# Side-chain chemistry at an antibody interface with HypA

A protein surface that mixes nonpolar and charged side chains poses a double problem: a binder must cover the former without stripping water from the latter and leaving them unpaired. The site studied here, on the hydrogenase maturation nickel metallochaperone HypA from a Rhodospirillaceae bacterium, was a largely helical surface of this kind, and the binder was an antibody Fv. Every structure and every effect on binding described here was computed, not measured.

Target sequence: MHEVSLCESILKILEKKAQEDGFSQVVKVQLTVGEYSGACQESMAFCFPMVAKGTLAEGAELEFQSVEGTDLRVSKLEVG

Starting Fv: VH: EVQLVESGGGLVQPKGSLKLSCAASGFTFSKDWMNWVRQAPGKGLEWVARIATKSQNYVTYYADSVKDRFTISRDDSQSMLYLQMNNLKTEDTAMYYCVRELFDYWGQGTSVTVSS VL: DIQMTQSPASLSASVGETVTITCRASGNVEKFLAWFQQKQGKSPQLLVYNANKLEDGVPSRFSGSGSGTQYSLKINSLQPEDFGSYYCQHFAETSVTFGGGTKLEIK

A model of the two together, with the target as the first chain:
């Protein structure tokens, strides 16, 4: 599933950031999602809790910010 | 601790209606998709329906066997999940379970018997 | 929709034996596969999620494996409390599918 792979990539980004910045838990992730990015927000919101279970992002809230274009990135984090 | 408590089951005649409730506690109910799963006596598990959160506009999905007869709904302010069951059939006889998004917590179930 | 074929439908085994239950999907489930245990008169309990990850509190004698369309639950050194029914499950956004179940009996 395309959205599963995207969620796994997001988790890797979060893990790398946690190593760099020294946090161990993620509480909220804001994603900027372009309308032509190929990402389906509903599918990502469904997949992310499954991908995050047992990781630093378990239980984290996923929030979307829709934009024009093809952008797809992590735009904000709240850590615990 | 997470708790899911179903209620509203009972004996009902074919073509009748029944509304099931599930009271949730011990987690942030409004952040989880919720499910109903049923199990006919002596049979396996069958998923019935699920409902998304407010951020996903409460989108609903149903098994083909119940589509257009059952309606899943939720009240986030009261942490309640509902299943409205209409035009009931004997095949709907089962234990009905309220189940959290990742299927990691299940209620104890409420029994529905559809019989003449 | 993905169909889940679980085998065997029933299985007899003695305490201390090792058993394997299999689940075949009609399409690639990408490791979004779970295993549940149900003891008589009780609600199902999650054992394994994402094909091979143990839920907290589940004994290490349980293990899940597989990829693509073929998955297995292995129970090493059966204990008396392990007898009951087992179900595999795949869930996707639009639907959830359980296998037909395996009844594990003491014999």
């Amino acid at each position: 599933m395309h959205e599963v792979s995207l969620c796994e990539s997001i988790l890797k980004i979060l893990e790398k950031k946690a190593q760099e910045d020294g946090f161990s838990q993620v509480v909220k992730v804001q994603l900027t999602v372009g309308e032509y990015s190929g990402a389906c927000q509903e599918s990502m919101a469904f997949c992310f809790p499954m991908v995050a279970k047992g990781t630093l992002a378990e239980g984290a809230e996923l929030e979307f910010q829709s934009v024009e274009g093809t952008d797809l990135r992590v735009s904000k984090l709240e850590v615990g | 601790e997470v708790q899911l408590v179903e209620s509203g089951g009972g004996l009902v005649q074919p073509k009748g209606s029944l509304k099931l409730s599930c009271a949730a506690s011990g987690f942030t109910f409004s952040k989880d998709w919720m499910n109903w799963v049923r199990q006919a006596p002596g049979k396996g598990l069958e998923w019935v329906a699920r409902i998304a959160t407010k951020s996903q506009n409460y989108v609903t999905y149903y098994a083909d066997s119940v589509k257009d007869r059952f309606t899943i709904s939720r009240d986030d302010s009261q942490s309640m999940l509902y299943l409205q069951m209409n035009n009931l059939k004997t095949e709907d006889t089962a234990m009905y379970y309220c189940v959290r998004e990742l299927f990691d917590y299940w209620g104890q179930g409420t029994s529905v018997t559809v019989s003449s | 929709d993905i169909q889940m074929t679980q085998s065997p439908a029933s299985l007899s085994a003695s305490v201390g034996e090792t058993v394997t239950i299999t689940c075949r999907a009609s399409g690639n489930v990408e490791k979004f596969l779970a295993w549940f245990q149900q003891k008589q008169g009780k609600s199902p309990q999650l054992l394994v999620y994402n094909a091979n990850k143990l839920e907290d509190g589940v004994p290490s004698r349980f293990s899940g494996s597989g990829s693509g369309t073929q998955y297995s639950l292995k129970i090493n050194s059966l204990q008396p409390e392990d007898f009951g029914s087992y179900y595999c499950q795949h869930f996707a956004e639009t639907s959830v599918t359980f296998g037909g179940g395996t009844k594990l009996e003491i014999k």

Numbering is sequential along each chain and follows no antibody scheme. Heavy- and light-chain residues carry the prefixes H: and L:, and HypA residues carry none. In each round, a script made changes to the parent sequence, meaning the best design up to that point.

## The surface from Ala45 to Lys53

In round 1, H:Lys31Arg + H:Gln56Phe + L:Phe32Ile + L:Glu55Val left predicted affinity greatly diminished. In the parent, H:Lys31 and L:Glu55 formed salt bridges with Glu61 and Lys53 respectively, H:Gln56 rested against Ala45, and L:Phe32 covered Val4 and Met50. The variant could not be placed reliably on the target, so the loss could not be traced to any one contact.

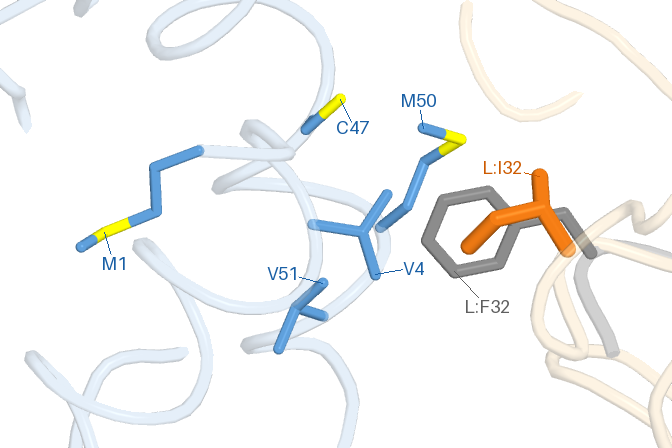
L:Phe32Ile near Val4, Met50 and Val51, with the old side chain in gray, the new one in orange and target residues in blue. Dashes in these pictures mark polar contacts in a single prediction; the text goes by what most predictions agree on, which may be fewer bonds.

The complex bearing L:Tyr49Lys + L:Phe91Asn, in round 2, was predicted to be far looser than that of the parent sequence. The framework residue L:Tyr49 had lain against Lys53, and L:Phe91 against Phe46 and Met50. No dependable binding geometry emerged, although a positive charge beside Lys53 and an amide facing nonpolar side chains were both plausible liabilities.

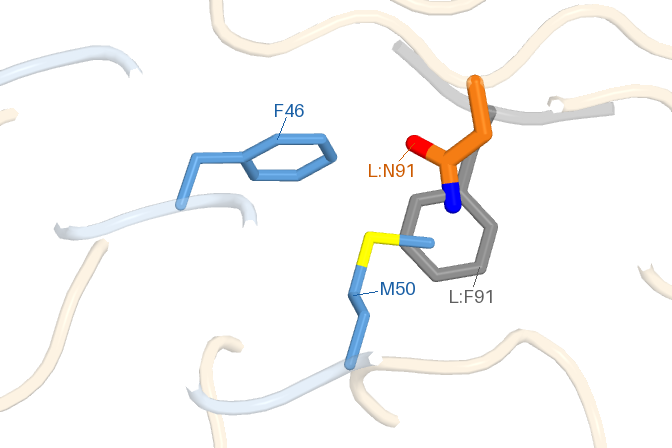
L:Phe91Asn beside Phe46 and Met50 of the target.

Applied to the parent in round 3, H:Gln56Tyr + L:Tyr49Asp strongly disfavored modelled binding. The replaced residues had contacted Ala45 and Lys53, and the new contacts were uncertain. Aspartate might seem a natural partner for lysine, but it lacks the broad face that a ring offers to the lysine's hydrocarbon stem.

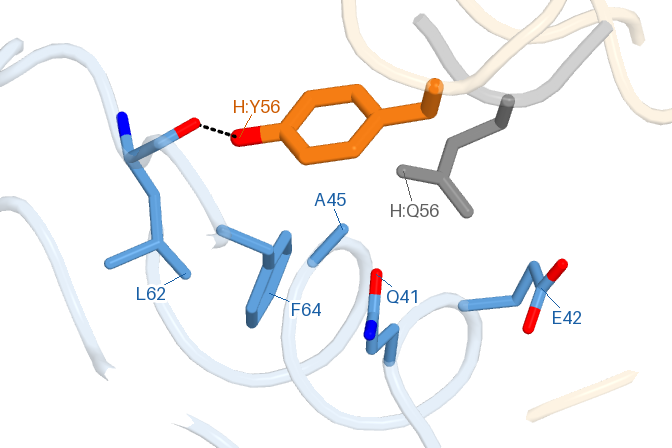
H:Gln56Tyr with target residues Glu42, Ala45 and Phe64.

Against the target, the H:Leu102Trp + L:Phe91Leu variant of round 4 was predicted to perform worse than the parent. H:Leu102, in CDR-H3, had fitted against Pro49, Met50 and Lys53, sharing Met50 with L:Phe91. Both replacements were hydrophobic, which suggested that shape mattered as well, but no trustworthy structure was available to confirm this.

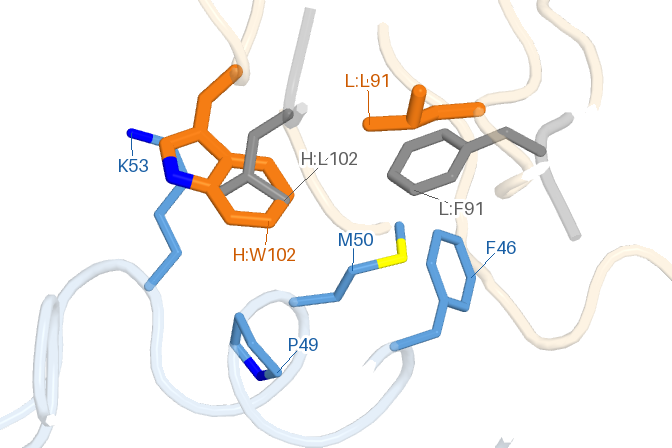
H:Leu102Trp + L:Phe91Leu around Phe46, Pro49, Met50 and Lys53.

Computation on L:Glu55Tyr + L:Ala92Phe in round 5 suggested much poorer binding. The first change removed a carboxylate paired with Lys53, and the second put a large ring where alanine had only grazed Phe46. Lost charge pairing or crowding could have been responsible, as the variant's orientation remained unresolved. The starting design was still the parent sequence.

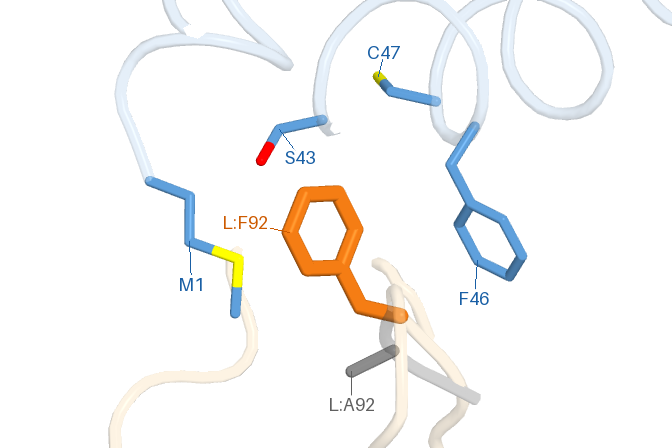
L:Ala92Phe near Met1, Ser43, Phe46 and Cys47.

With H:Gln56Arg + L:Phe91Pro, in round 6, predicted binding improved, and both changes were carried forward. H:Arg56 lay against Glu42, whereas the glutamine had met Ala45. L:Pro91 only brushed Phe46 and Met50, but L:Phe32 now reached Val51, and L:Glu93 no longer sat close to the like-charged Glu42. A more favorable charge environment around Glu42 may have outweighed the lighter packing, although neither change was tested alone.

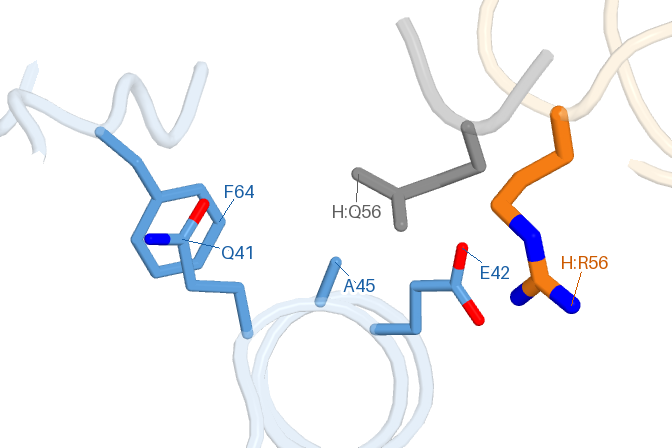
H:Gln56Arg with Gln41, Glu42 and Ala45 of the target.

## Around Phe46 and Met50

In round 7, L:Asn50Asp + L:Glu55Thr sharply reduced computed affinity relative to the new parent. L:Asn50 had hydrogen-bonded to the backbone of Met50, and L:Glu55 had paired with Lys53. No reliable arrangement was found for the variant. Either change could have been costly, since an aspartate side chain cannot donate a hydrogen bond as asparagine can, and threonine carries no charge.

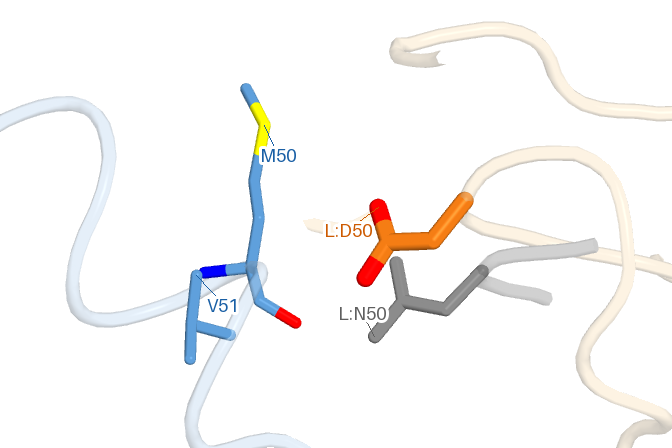
L:Asn50Asp next to target residues Met50 and Val51.

Round 8 combined H:Arg50His + H:Arg56Tyr + H:Leu102Ile + L:Pro91Ser, giving a complex expected to be much looser. H:Tyr56 lay on Ala45 and Phe64 instead of Glu42, H:Ile102 kept the leucine's partners, H:His50 and L:Ser91 both met Phe46, and H:Glu101 gained contact with Pro49. This ample packing did not explain the result. Removing the arginines near an acidic part of the target was one possible cause.

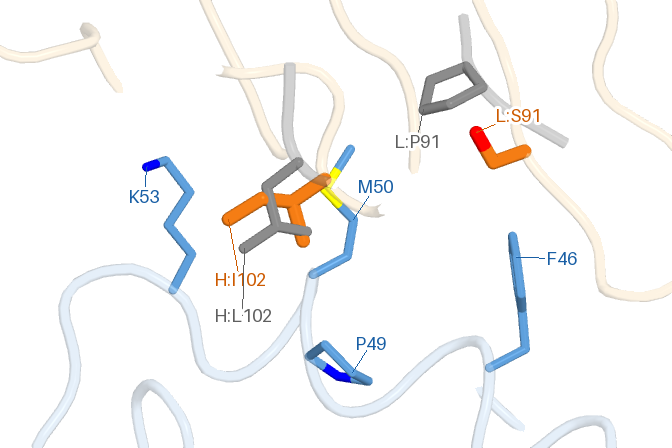
H:Leu102Ile + L:Pro91Ser with Phe46, Pro49, Met50 and Lys53.

Introduced in round 9, H:Arg50His + H:Asp104Phe + L:Phe32Ser + L:Ala92Val heavily disfavored predicted binding. H:Phe104 touched Lys53 but could not replace the aspartate's salt bridge, and L:Ser32 gave up the ring's contacts with Val4, Met50 and Val51. H:Leu102 also lost Met50 and Lys53, while L:Val92 remained marginal at Phe46. New packing by H:His50, H:Glu101 and H:Phe103 apparently did not compensate.

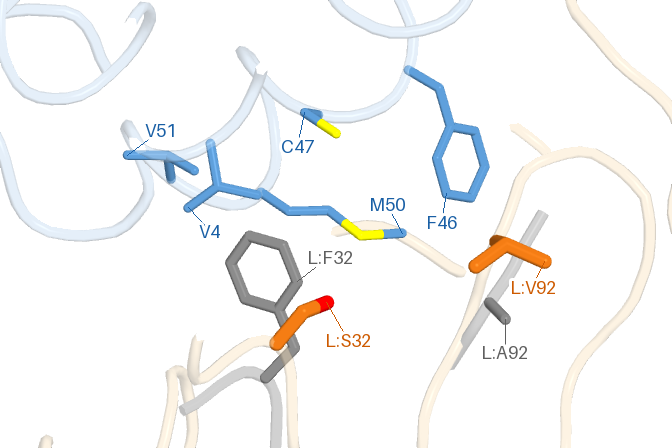
L:Phe32Ser + L:Ala92Val near Val4, Phe46, Met50 and Val51.

## The light chain beside Met50 and Lys53

The L:Phe32Tyr + L:Tyr49Leu variant of round 10 performed far worse than the parent sequence in the calculation. It added a hydroxyl to the ring covering Val4, Met50 and Val51, and removed the ring beside Lys53. With no convincing bound structure, burial of that hydroxyl and loss of a flat surface remained conjectures.

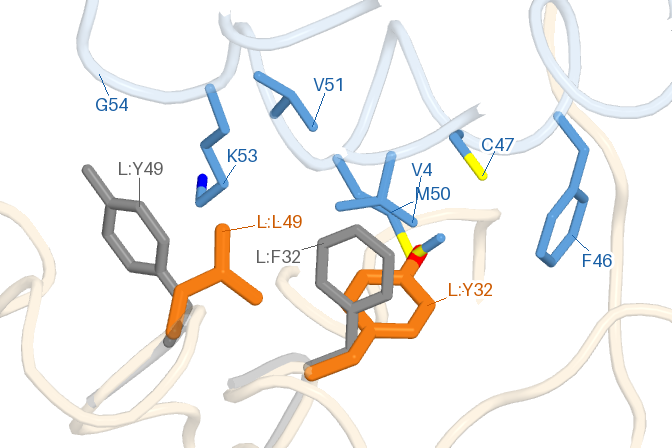
L:Phe32Tyr + L:Tyr49Leu laid onto the parent's pose, near Val4, Met50, Val51 and Lys53.

Modelling L:Glu55Ala + L:Pro91Thr in round 11 pointed to much weaker binding. Alanine could not sustain the salt bridge to Lys53, and threonine removed proline's backbone restraint beside Phe46 and Met50. Where the variant sat on HypA was unclear, and the two effects could not be separated.

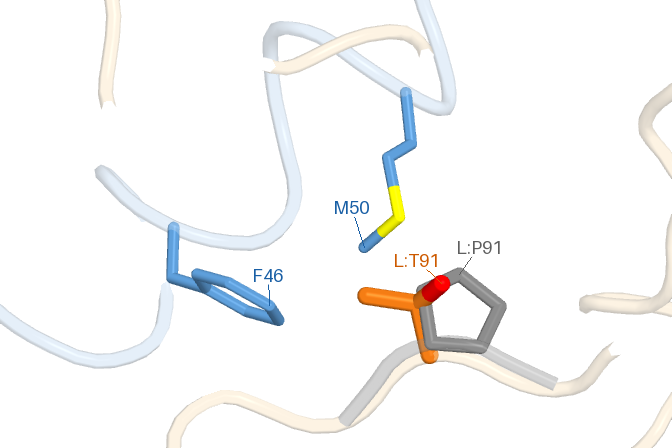
L:Pro91Thr superimposed on the parent's pose, beside Phe46 and Met50.

With H:Arg50Gly + L:Tyr49Phe, in round 12, predicted binding deteriorated. L:Phe49 preserved the contact with Lys53, H:Gly50 lost the arginine's glancing contact with Phe46, and L:Glu30 gained a hydrogen bond to the backbone of Met1. These small differences did not readily account for the decline, though glycine may have left CDR-H2 less well supported.

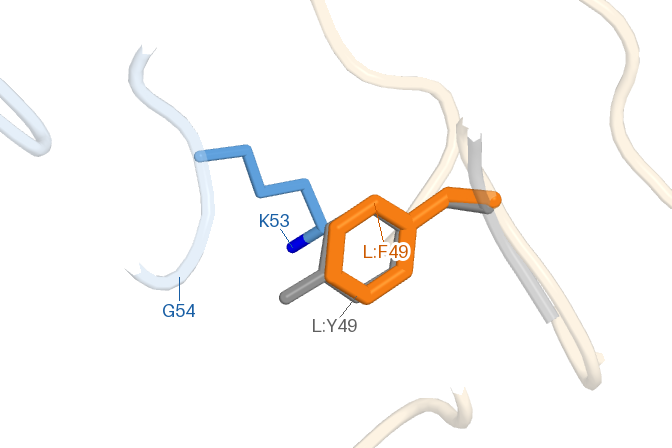
L:Tyr49Phe alongside Lys53 and Gly54.

In round 13, L:Asn50Asp + L:Glu55Trp left expected affinity far below that of the parent. As in round 7, the changes affected the partners of the Met50 backbone and the Lys53 charge, and no settled geometry resulted. In the company of L:Asp50, neither a small polar residue nor a large aromatic one made a workable replacement for L:Glu55.

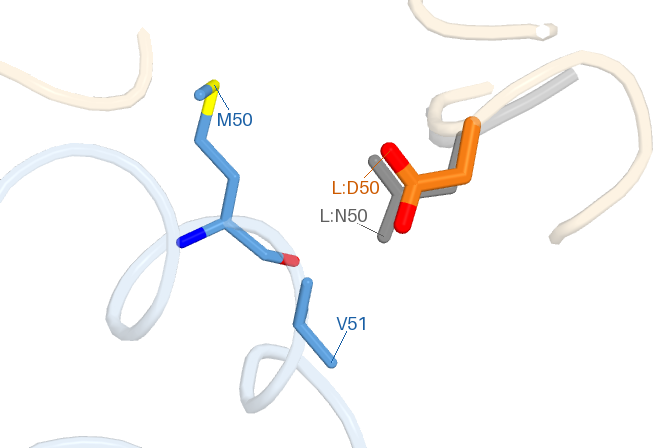
L:Asn50Asp overlaid on the parent's pose, with Met50 and Val51.

The round 14 complex, carrying H:Arg50Lys + L:Tyr49Pro, was predicted to be far less tight. Lysine conserved the charge of an arginine that only skimmed Phe46, whereas proline removed the ring against Lys53 and may have distorted the framework backbone. The new contacts could not be assigned with confidence.

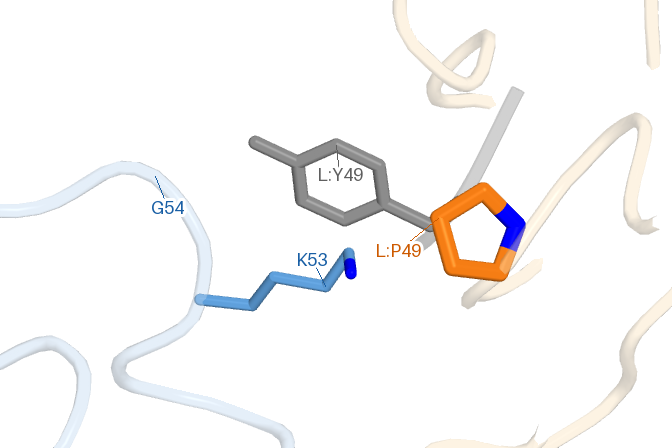
L:Tyr49Pro near Lys53 and Gly54 of the target.

Applied in round 15, L:Phe32Gly + L:Tyr49His + L:Glu55Ser + L:Glu93Arg worked strongly against computed binding. The changes removed the side chain covering Val4, Met50 and Val51, altered the light chain's partners for Lys53, and reversed a charge next to Phe46. So broad a disturbance, with no credible placement, said little about any single position. The round 6 design remained the parent.

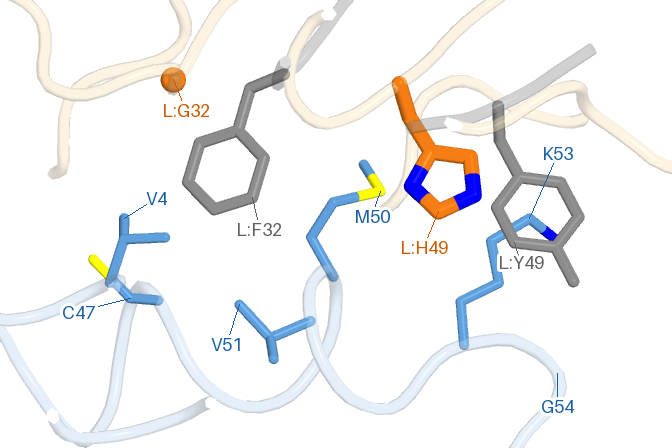
L:Phe32Gly + L:Tyr49His with Val4, Met50, Val51 and Lys53.

## The helical face from Glu42 to Met50

In round 16, the H:Val59Asn + L:Phe32Leu + L:Tyr49Phe + L:Val96Thr variant was predicted to outperform the parent sequence, and replaced it. L:Leu32 kept Met50 while releasing Val4 and Val51, and L:Phe49 stayed against Lys53. H:Asn59 just reached Glu42, where valine had made no lasting contact, and L:Thr96, like its predecessor, made none.

Elsewhere, H:Trp33 and H:Arg56 gained packing against Ala45 and H:Arg50 against Phe46, although H:Leu102 lost Lys53. The heavy chain may therefore have seated better on the helix. Because L:Tyr49Phe had also accompanied the decline in round 12, it could be considered tolerated but not demonstrably helpful.

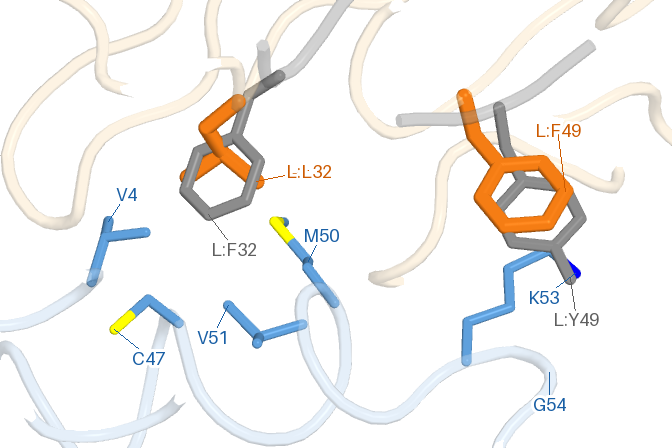
L:Phe32Leu + L:Tyr49Phe near Val4, Met50, Val51 and Lys53.

Evaluation of H:Trp33Tyr + H:Glu101Ile + H:Asp104Tyr + L:Pro91Phe in round 17 predicted far poorer binding. H:Tyr33 held Phe46 but lost Ala45, H:Ile101 failed to keep the glutamate's contact with Pro49, and H:Tyr104 exchanged the Lys53 salt bridge for simple packing. L:Phe91 met Phe46 and Met50, as proline did in this parent. L:Leu32 gained Val4, while L:Glu30 lost both Val4 and a hydrogen bond to Ser5. The missing salt bridge, shared with round 9, was a plausible contributor.

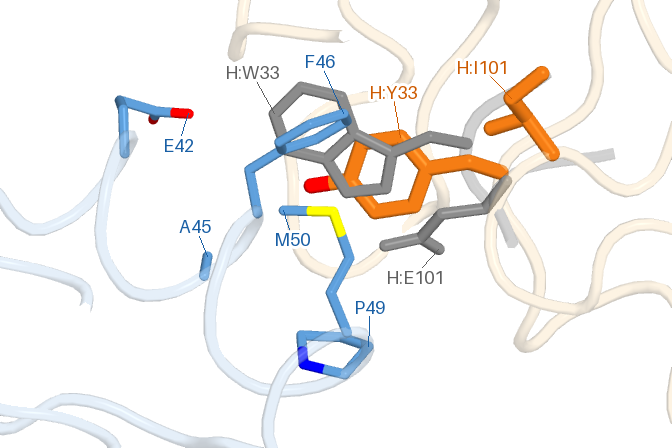
H:Trp33Tyr + H:Glu101Ile with Ala45, Phe46, Pro49 and Met50.

With H:Glu101Leu + L:Glu93Ile, in round 18, modelled binding improved over the parent, and both changes were kept. H:Leu101 spanned Phe46, Pro49 and Met50, where glutamate had met only Pro49. L:Ile93 gave up hydrogen bonding to Ser43 but stayed against Glu42 and Phe46, and H:Asn59 now hydrogen-bonded to Glu42. Together, the changes probably improved nonpolar coverage while removing a carboxylate from beside Glu42. The contrast with H:Ile101 hinted that side-chain branching mattered, though the accompanying changes differed.

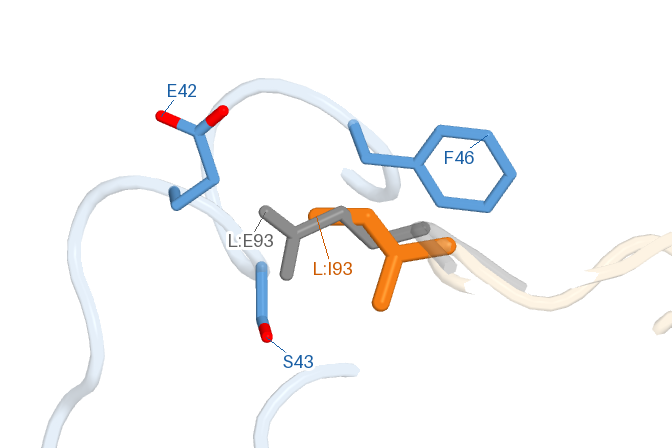
L:Glu93Ile beside Glu42, Ser43 and Phe46.

## The interface as a whole

The round 18 design was the best overall, with predicted binding far better than at the start. It carried H:Gln56Arg + H:Val59Asn + H:Glu101Leu + L:Phe32Leu + L:Tyr49Phe + L:Phe91Pro + L:Glu93Ile + L:Val96Thr, and its interface was modelled with confidence.

Final Fv: VH: EVQLVESGGGLVQPKGSLKLSCAASGFTFSKDWMNWVRQAPGKGLEWVARIATKSRNYNTYYADSVKDRFTISRDDSQSMLYLQMNNLKTEDTAMYYCVRLLFDYWGQGTSVTVSS VL: DIQMTQSPASLSASVGETVTITCRASGNVEKLLAWFQQKQGKSPQLLVFNANKLEDGVPSRFSGSGSGTQYSLKINSLQPEDFGSYYCQHPAITSTTFGGGTKLEIK

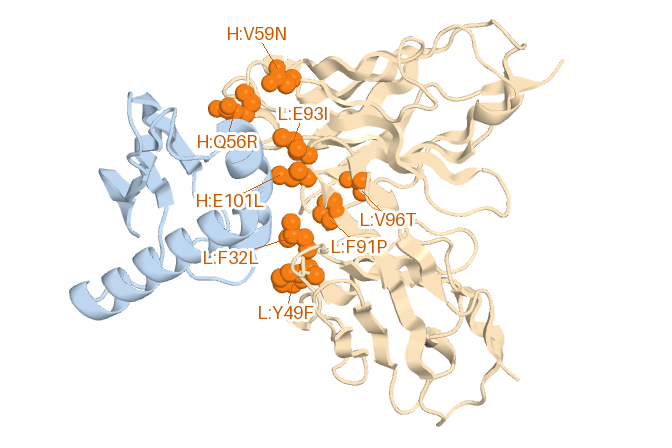
The whole final complex, with HypA in pale blue, the Fv in pale orange and side chains that differ from the start as orange spheres.

Because every round combined changes, preferences at single positions remained inferences. The predictions favored a nonpolar cover over Phe46, Pro49 and Met50, supplied by H:Leu101, H:Leu102, L:Leu32, L:Pro91 and L:Ile93, with H:Trp33 and H:Arg50 also lying against Phe46. Around this core they favored complementary polar groups. Lys53 was paired with the carboxylates of H:Asp104 and L:Glu55 and flanked by a phenylalanine or tyrosine ring at L:49. Glu42 received a salt bridge from H:Arg56 and hydrogen bonds from H:Asn59 and H:Tyr61, while H:Lys31 paired with Glu61 and the amide of L:Asn50 engaged the Met50 backbone.

The predictions went against every variant that removed either acidic partner of Lys53, put anything but phenylalanine or tyrosine at L:49, replaced H:Arg50 or H:Leu102, or placed an aromatic ring at H:56. The same held for glycine or a hydroxyl-bearing residue at L:32, aspartate at L:50 and added bulk at L:92. Overall, they favored well-fitted, mostly aliphatic side chains at the center, negative charge toward Lys53, and positive charge or hydrogen-bond donors toward Glu42.